The target was a SpoVT-AbrB domain-containing protein from Hyphomicrobiales.

Target sequence: MKAGRPPSWNPVAHLNSEVWTDVLTLASKARVTFPPAIRQRLPWLRGGAKYLLAVSEPGRRAELLPWDPTGQQAIERVRAAIDAAEAPERDDLALAAMDRFVRLSLDDAGRTTLSAPLASHLDTEVDQRVRVVVRGPRLWLWSERRWEAGRAARIAILANAERG

Starting nanobody, numbered sequentially along the chain: QVQLQESGGGLVQPGGSLRLSCAASGDFFFLYNMGWYRQAPGHQRELVAVKDTVNRTKYTESVKGRFTISRDNARKMVYLQMNSLKPEDTAVYYCNAESIILEGLDTDEYTYWGQGTQVTVSS

Computed backbone of the complex, before any changes:
């Protein structure tokens, strides 16, 4: 018996029942509006979150987290990890963190503006369509162009998981 | 997200030593608590050692003084030096990574496991 693995680790079964996605179009100045369908699916967003933490990730994507308390606690842990690094590396890690962790404000209509570093990371200057993916409490963004470019890699991950 | 690959397991005599390695792929390695767990046949998987993102370490009592966890963030490696091995150390050893970003979010998707490497201590 393998302790520590979820009892239902088959990725196909979980993907079919728990993932929601849509494509949103950025308005001027990189503004995105999360429709009620997204806000209803995320308890922390439906609960009136006013601020989000955006985390830039490899693959030109970002994950959005509620700021209070999850994002605040994450930033505190990131700061502690940077402070624990050796002095020559500490400054480089701090600078990298400034670009990778951005707080966004969300208004009552579900609108937020992607900061310039975030919009650049997502590669939204050519394609103003944003792919939104929700699974459980988790929310990700890509530009639609980058989402489609990554399709083959995501399919390969599933094929490899089934072989193991 | 991170993928983990263990190596360094094998057959060793009591009193011998082994060094396990775990190579991580993915970005932000310095933002993961890294650990080693083990599972013997018929037993639950148990923590062996952890080295968190602020360089604190924790060991299960039975390995204190014999095992040492270390990590190299630049190379994205974590190691377990196992000295004075005993037959009861025989198990499959798993590398584990836990994201400090997703802690507290209601999800079980913030931890990642390797495939495991067998360590056998016998005469």
């Amino acid at each position: 018996m393998k302790a520590g693995r979820p009892p239902s680790w088959n990725p196909v079964a979980h993907l079919n029942s728990e993932v929601w996605t849509d494509v949103l179009t950025l308005a001027s100045k990189a503004r995105v509006t999360f429709p009620p369908a997204i806000r209803q699916r995320l308890p922390w967003l439906r609960g009136g979150a006013k601020y989000l933490l955006a985390v830039s990730e490899p693959g030109r994507r970002a994950e959005l987290l509620p700021w209070d308390p999850t994002g605040q606690q994450a930033i505190e842990r990131v700061r502690a990890a940077i402070d624990a690094a050796e002095a020559p590396e500490r400054d480089d890690l701090a600078l990298a963190a400034m670009d990778r962790f951005v707080r966004l404000s969300l208004d009552d209509a579900g609108r937020t503006t992607l900061s310039a570093p975030l919009a650049s990371h997502l590669d939204t200057e050519v394609d103003q369509r944003v792919r939104v993916v929700v699974r459980g409490p988790r929310l990700w963004l890509w530009s639609e162009r980058r989402w489609e470019a990554g399709r083959a890699a995501r399919i390969a991950i599933l094929a490899n998981a089934e072989r193991g | 997200q991170v993928q983990l690959q263990e190596s360094g397991g094998g057959l060793v005599q009591p009193g011998g030593s082994l060094r396990l390695s775990c190579a991580a792929s993915g970005d932000f390695f310095f933002l993961y608590n890294m650990g080693w767990y083990r599972q013997a046949p018929g037993h639950q998987r148990e923590l062996v050692a952890v080295k968190d993102t602020v360089n604190r370490t924790k060991y299960t009592e039975s390995v204190k003084g014999r095992f040492t966890i270390s990590r190299d963030n630049a190379r994205k490696m974590v190691y377990l030096q196992m000295n004075s091995l005993k037959p009861e150390d025989t198990a499959v050893y798993y590398c584990n990574a836990e994201s400090i970003i997703l802690e507290g979010l209601d999800t079980d998707e913030y931890t990642y496991w390797g495939q495991g490497t067998q360590v056998t201590v016998s005469s």

Nothing here was measured experimentally; all structures and effects on binding are computational predictions.

Round 1 tried F30G+L31R+V54L, and the model suggested that this severely hindered recognition of the target. In the starting nanobody, which served as the template, F30 and L31 of CDR1 lay against target A81/L93 and V78/F101 respectively, while V54 of CDR2 rested on target A80 and A84. The variant could not be placed reliably. Removing a ring and pushing a charge into this greasy surface were both plausible problems, but the replacements were not tested separately.

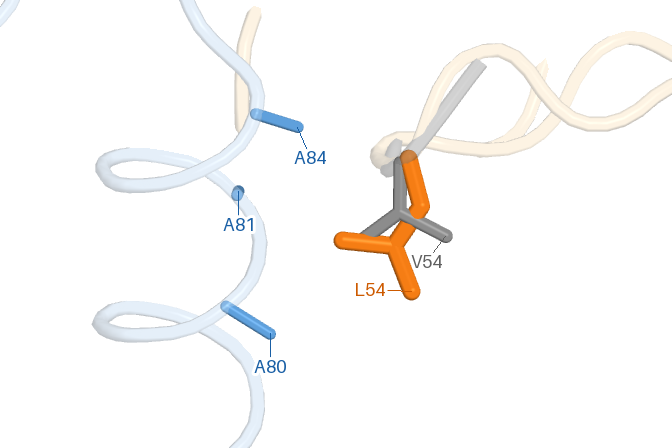
V54L laid onto the template's pose beside target A80, A81 and A84, with the old side chain gray, the new one orange and target residues blue. Dashes in these pictures mark polar contacts in a single prediction; the text follows the consensus of the predictions, so the two can differ.

In round 2, the binder with V54S was predicted to fall far short of the template, and its binding position became uncertain. Valine had offered a compact, nonpolar partner to the helical target residues A80 and A84. Serine is smaller and polar, and alanine side chains give its hydroxyl nothing to bond with, so the loss of hydrophobic fit probably mattered.

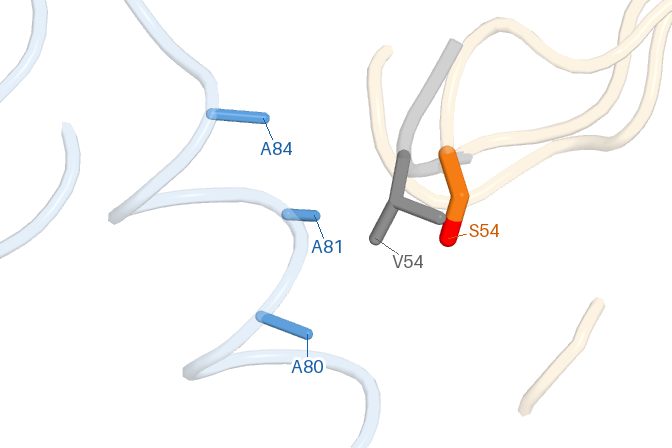
V54S with target A80, A81 and A84.

Should I100Q+I101Y+D108V be made, the round 3 prediction said, recognition would deteriorate sharply. All three sites were in CDR3. I100 had leaned on target R77 and hydrogen-bonded to it through the backbone, I101 had touched target A74 and F101, and D108 had no consistent partner. No dependable complex emerged. More polar side chains may have suited the isoleucine sites poorly, though no single replacement could be blamed.

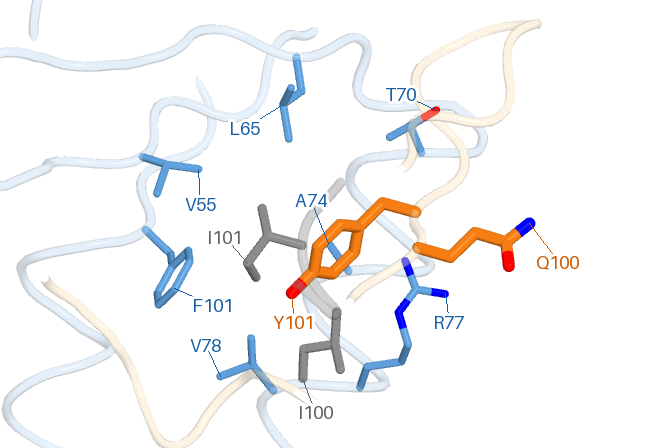
I100Q and I101Y laid onto the template's pose, among target residues including A74, R77, V78 and F101.

The predicted binding verdict in round 4, for L102H in CDR3, was an improvement. Leucine had rested against target R138, whereas histidine hydrogen-bonded to E63 on a target strand. A polar ring seemed a better match for this charged patch. Binder I101 also picked up target V55, and binder E109 settled against R135, although E103 lost its backbone hydrogen bond to target R77. This variant became the template.

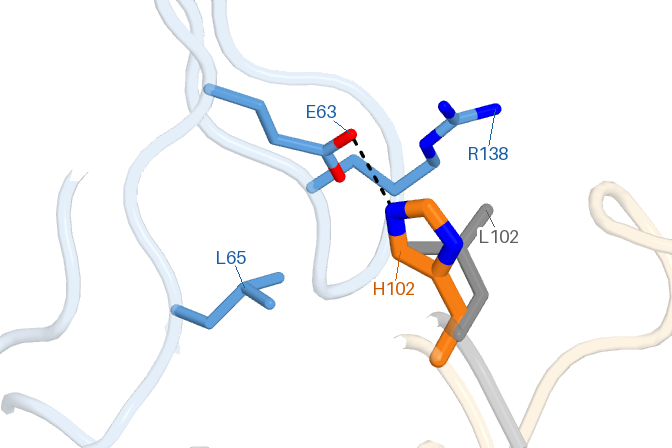
L102H with target E63, L65 and R138.

For round 5, the model indicated that F28I+Y112F enhanced recognition. F28 in CDR1 had lain against target R100, but isoleucine only grazed A96 and R100. Position 112 in CDR3 made no lasting contact with either side chain. The binder shifted, letting its D27 form a salt bridge with target R100, its Q1 reach P58 and its T53 reach A81. The gain may have come from that repositioning, and both replacements were carried forward.

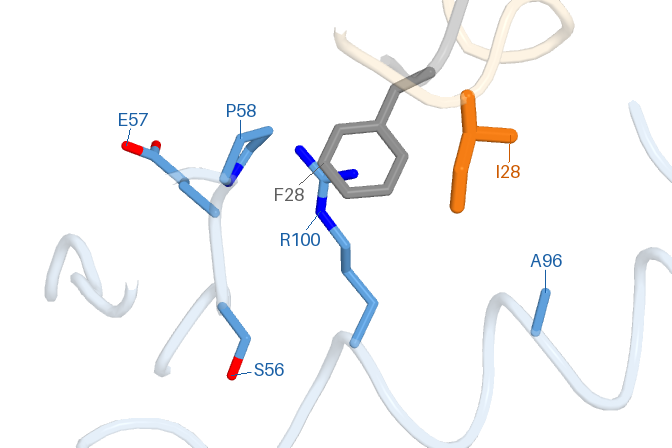
F28I with nearby target residues, including P58, A96 and R100.

In round 6, the binder with F30A+T107P+T111D was predicted to outbind the template. F30 had covered target A81, I82 and L93, and alanine kept only L93. In CDR3, proline gave up the hydrogen bond and packing that T107 had with target R138, while position 111 stayed out of regular contact.

The binder moved again: L31 gained target L93 and I101 gained A74, while the new Q1 and T53 contacts disappeared, as did an E103 backbone bond to R77 that had re-formed. A smaller residue 30 or a stiffer loop might have helped it settle, but the contacts alone did not explain the gain. All three replacements entered the template.

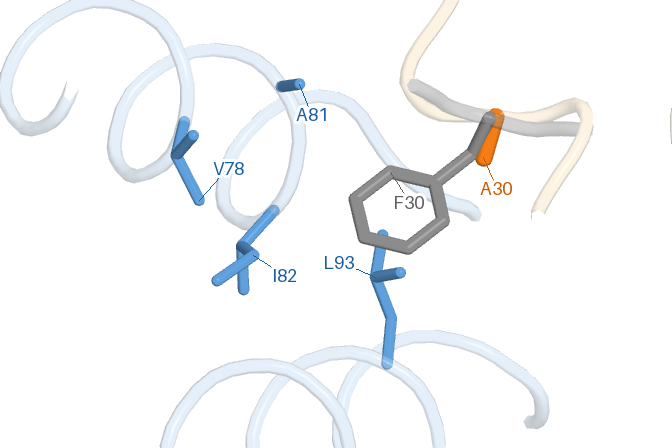
F30A with target V78, A81, I82 and L93.

Were V54G+H102F made, as in round 7, recognition was expected to deteriorate greatly. Glycine lost target A80 and only brushed A84. Phenylalanine sat against target E63 and L65 but could not supply histidine's hydrogen bond to E63, and the binder shifted. Either loss could have been responsible.

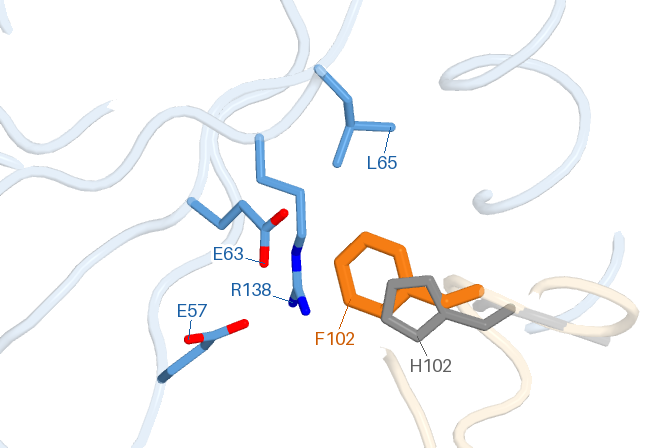
H102F with target E57, E63, L65 and R138.

The computed verdict on D27F+Y32V+V54M in round 8 was much worse binding, with no trustworthy placement. D27 had touched target P58 and paired with R100, an ionic interaction that phenylalanine cannot make. Y32 in CDR1 had no regular target partner, and methionine put a long, flexible chain where valine had met A80 and A84. Their separate effects remained unknown.

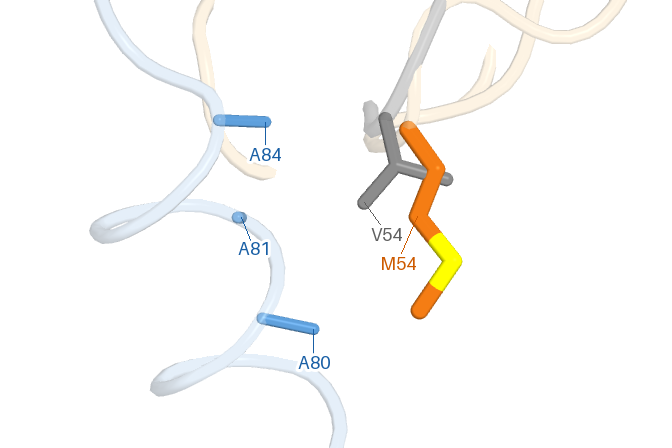
V54M laid onto the template's pose beside target A80, A81 and A84.

In round 9, the model suggested that E109Q left recognition essentially unaffected. This CDR3 glutamate had formed salt bridges with target R135 and R138. Neutral glutamine merely skimmed R138, while binder I28 moved closer to target R100. The charge pairing apparently added little overall, perhaps because exposed ion pairs compete with water. The template kept E109.

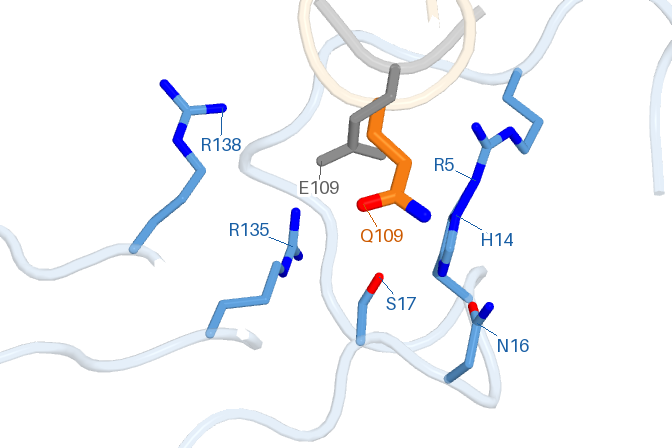
E109Q with surrounding target residues, including R135 and R138.

The binder with E103W, in round 10, was predicted to underperform the template badly. E103 in CDR3 had both lain along target R77 and formed a salt bridge with it. With tryptophan, the model found no convincing way to seat the binder. Unlike E109, this glutamate appeared important, although lost charge could not be distinguished from added bulk.

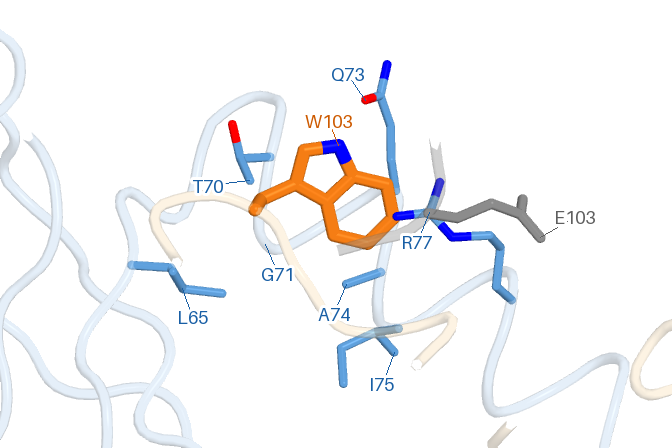
E103W laid onto the template's pose, near target residues including Q73, A74 and R77.

Should V54Y+Y110W be introduced, the round 11 model said, recognition would decline steeply. The template had V54 on target A80 and A84, and Y110 of CDR3 against target R138. Both replacements added bulk, and the resulting complex was too uncertain to read contacts from. Crowding was a reasonable guess at either site.

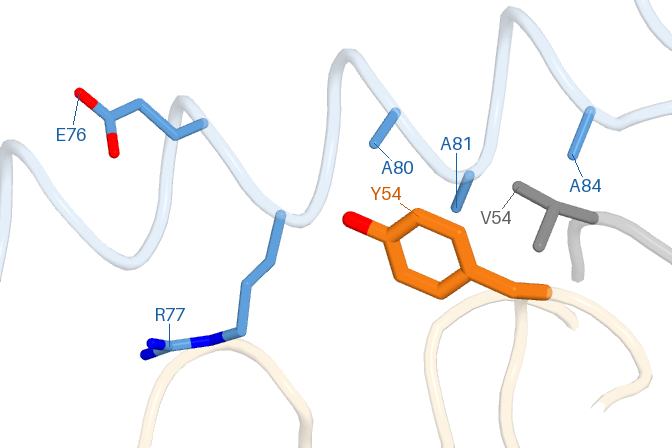
V54Y with target E76, R77, A80, A81 and A84.

For L31P+I101F+Y110F in round 12, the predicted verdict was far weaker binding, again without a reliable arrangement. Binder L31 had met target L93 and F101. Binder I101 had nestled among target V55, A74 and F101, with its backbone bonded to R77. Proline could have distorted CDR1, a rigid ring at 101 could have fitted poorly, or Y110 could have needed its hydroxyl near target R138.

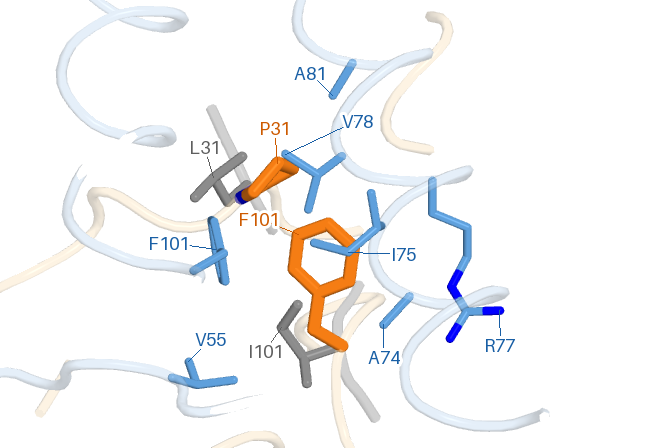
Binder I101F and L31P laid onto the template's pose, among target residues including V55, A74, V78 and F101.

Round 13 tested I28F, which the model suggested made little difference to recognition. The restored ring sat firmly against target L93, A96 and R100, which isoleucine had only grazed, and binder T53 regained target A81. However, binder D27 lost P58 and its salt bridge to R100, and A30 lost L93. These changes seemed to cancel, so isoleucine had no clear advantage in this background, but it stayed in the template.

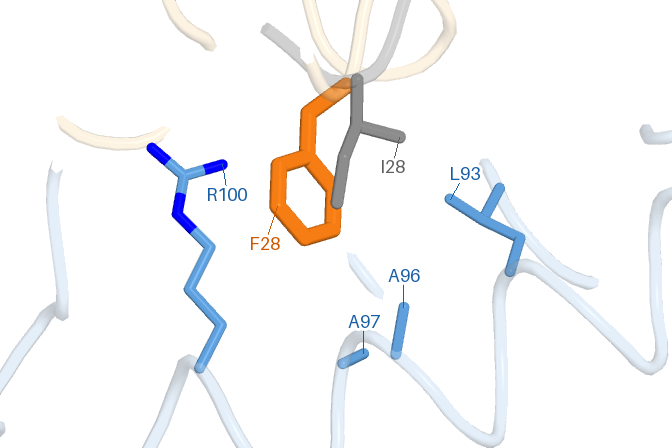
I28F with target L93, A96, A97 and R100.

In round 14, the binder with G26A was predicted to roughly match the template. This CDR1 glycine had made glancing contact with target P58, and alanine made none that lasted. Binder I101 also lost its backbone bond to target R77. The peripheral site apparently tolerated a methyl group, but the replacement was not kept.

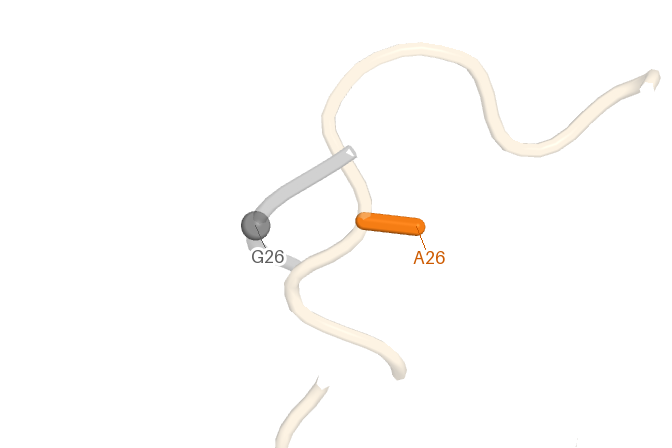
G26A, with no target residue close enough to be drawn.

With Y32V+I100M in place for round 15, recognition was expected to deteriorate markedly, and the binder's position was unresolved. I100 had pressed against target R77 and V78 while bonding to R77 through its backbone. Methionine is also hydrophobic, but lacks isoleucine's branched shape. Y32 had no persistent target contact, yet might have supported the binder's loops, so either replacement could have done the damage.

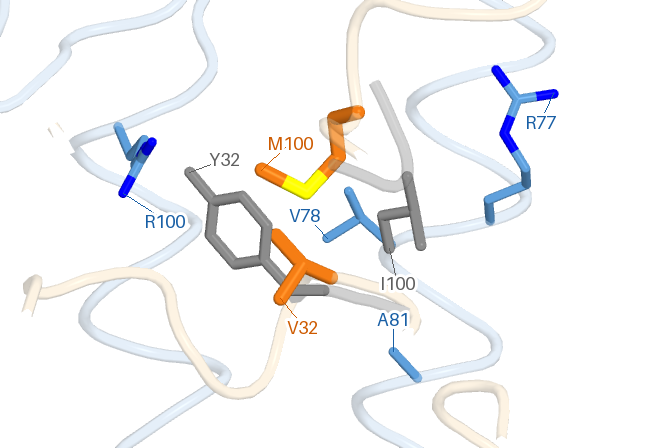
I100M and Y32V laid onto the template's pose, with target R77, V78, A81 and R100.

The best design overall was the round 6 template, carrying F28I+F30A+L102H+T107P+T111D+Y112F. It was predicted to bind far better than the starting nanobody, with a confidently modelled interface.

Final sequence: QVQLQESGGGLVQPGGSLRLSCAASGDIFALYNMGWYRQAPGHQRELVAVKDTVNRTKYTESVKGRFTISRDNARKMVYLQMNSLKPEDTAVYYCNAESIIHEGLDPDEYDFWGQGTQVTVSS

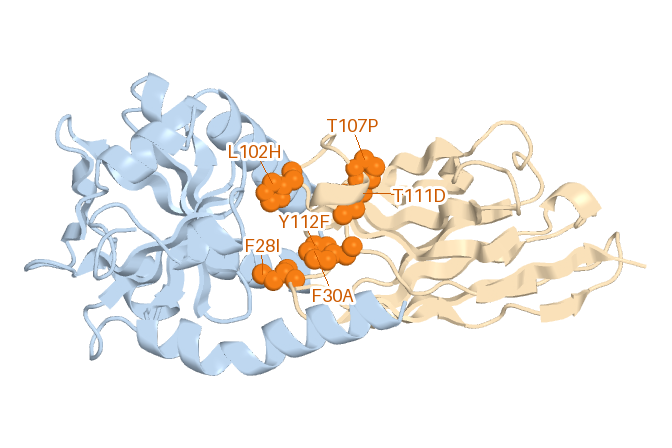
The final complex, with the target pale blue, the binder pale orange and side chains that differ from the start shown as orange spheres.

For this target, the predictions favored aliphatic side chains on its nonpolar surface: binder L31 against L93 and F101, I100 against R77 and V78, I101 against V55, A74 and F101, and V54 against A80 and A84. Every variant that altered one of these fared much worse, although only V54S was tested alone. Among the polar contacts, they favored a hydrogen-bonding histidine at binder 102 facing target E63, and a glutamate at 103 facing R77, which the CDR3 backbone also engaged.

The edges looked more forgiving. Position 28 accepted isoleucine or phenylalanine, 26 accepted alanine, 109 did not need its charge, and the best design had only alanine at 30. The predictions argued against serine at 54 and tryptophan at 103 and, less directly, against resizing V54, adding polarity or bulk at the other aliphatic sites, or disturbing Y32 and Y110.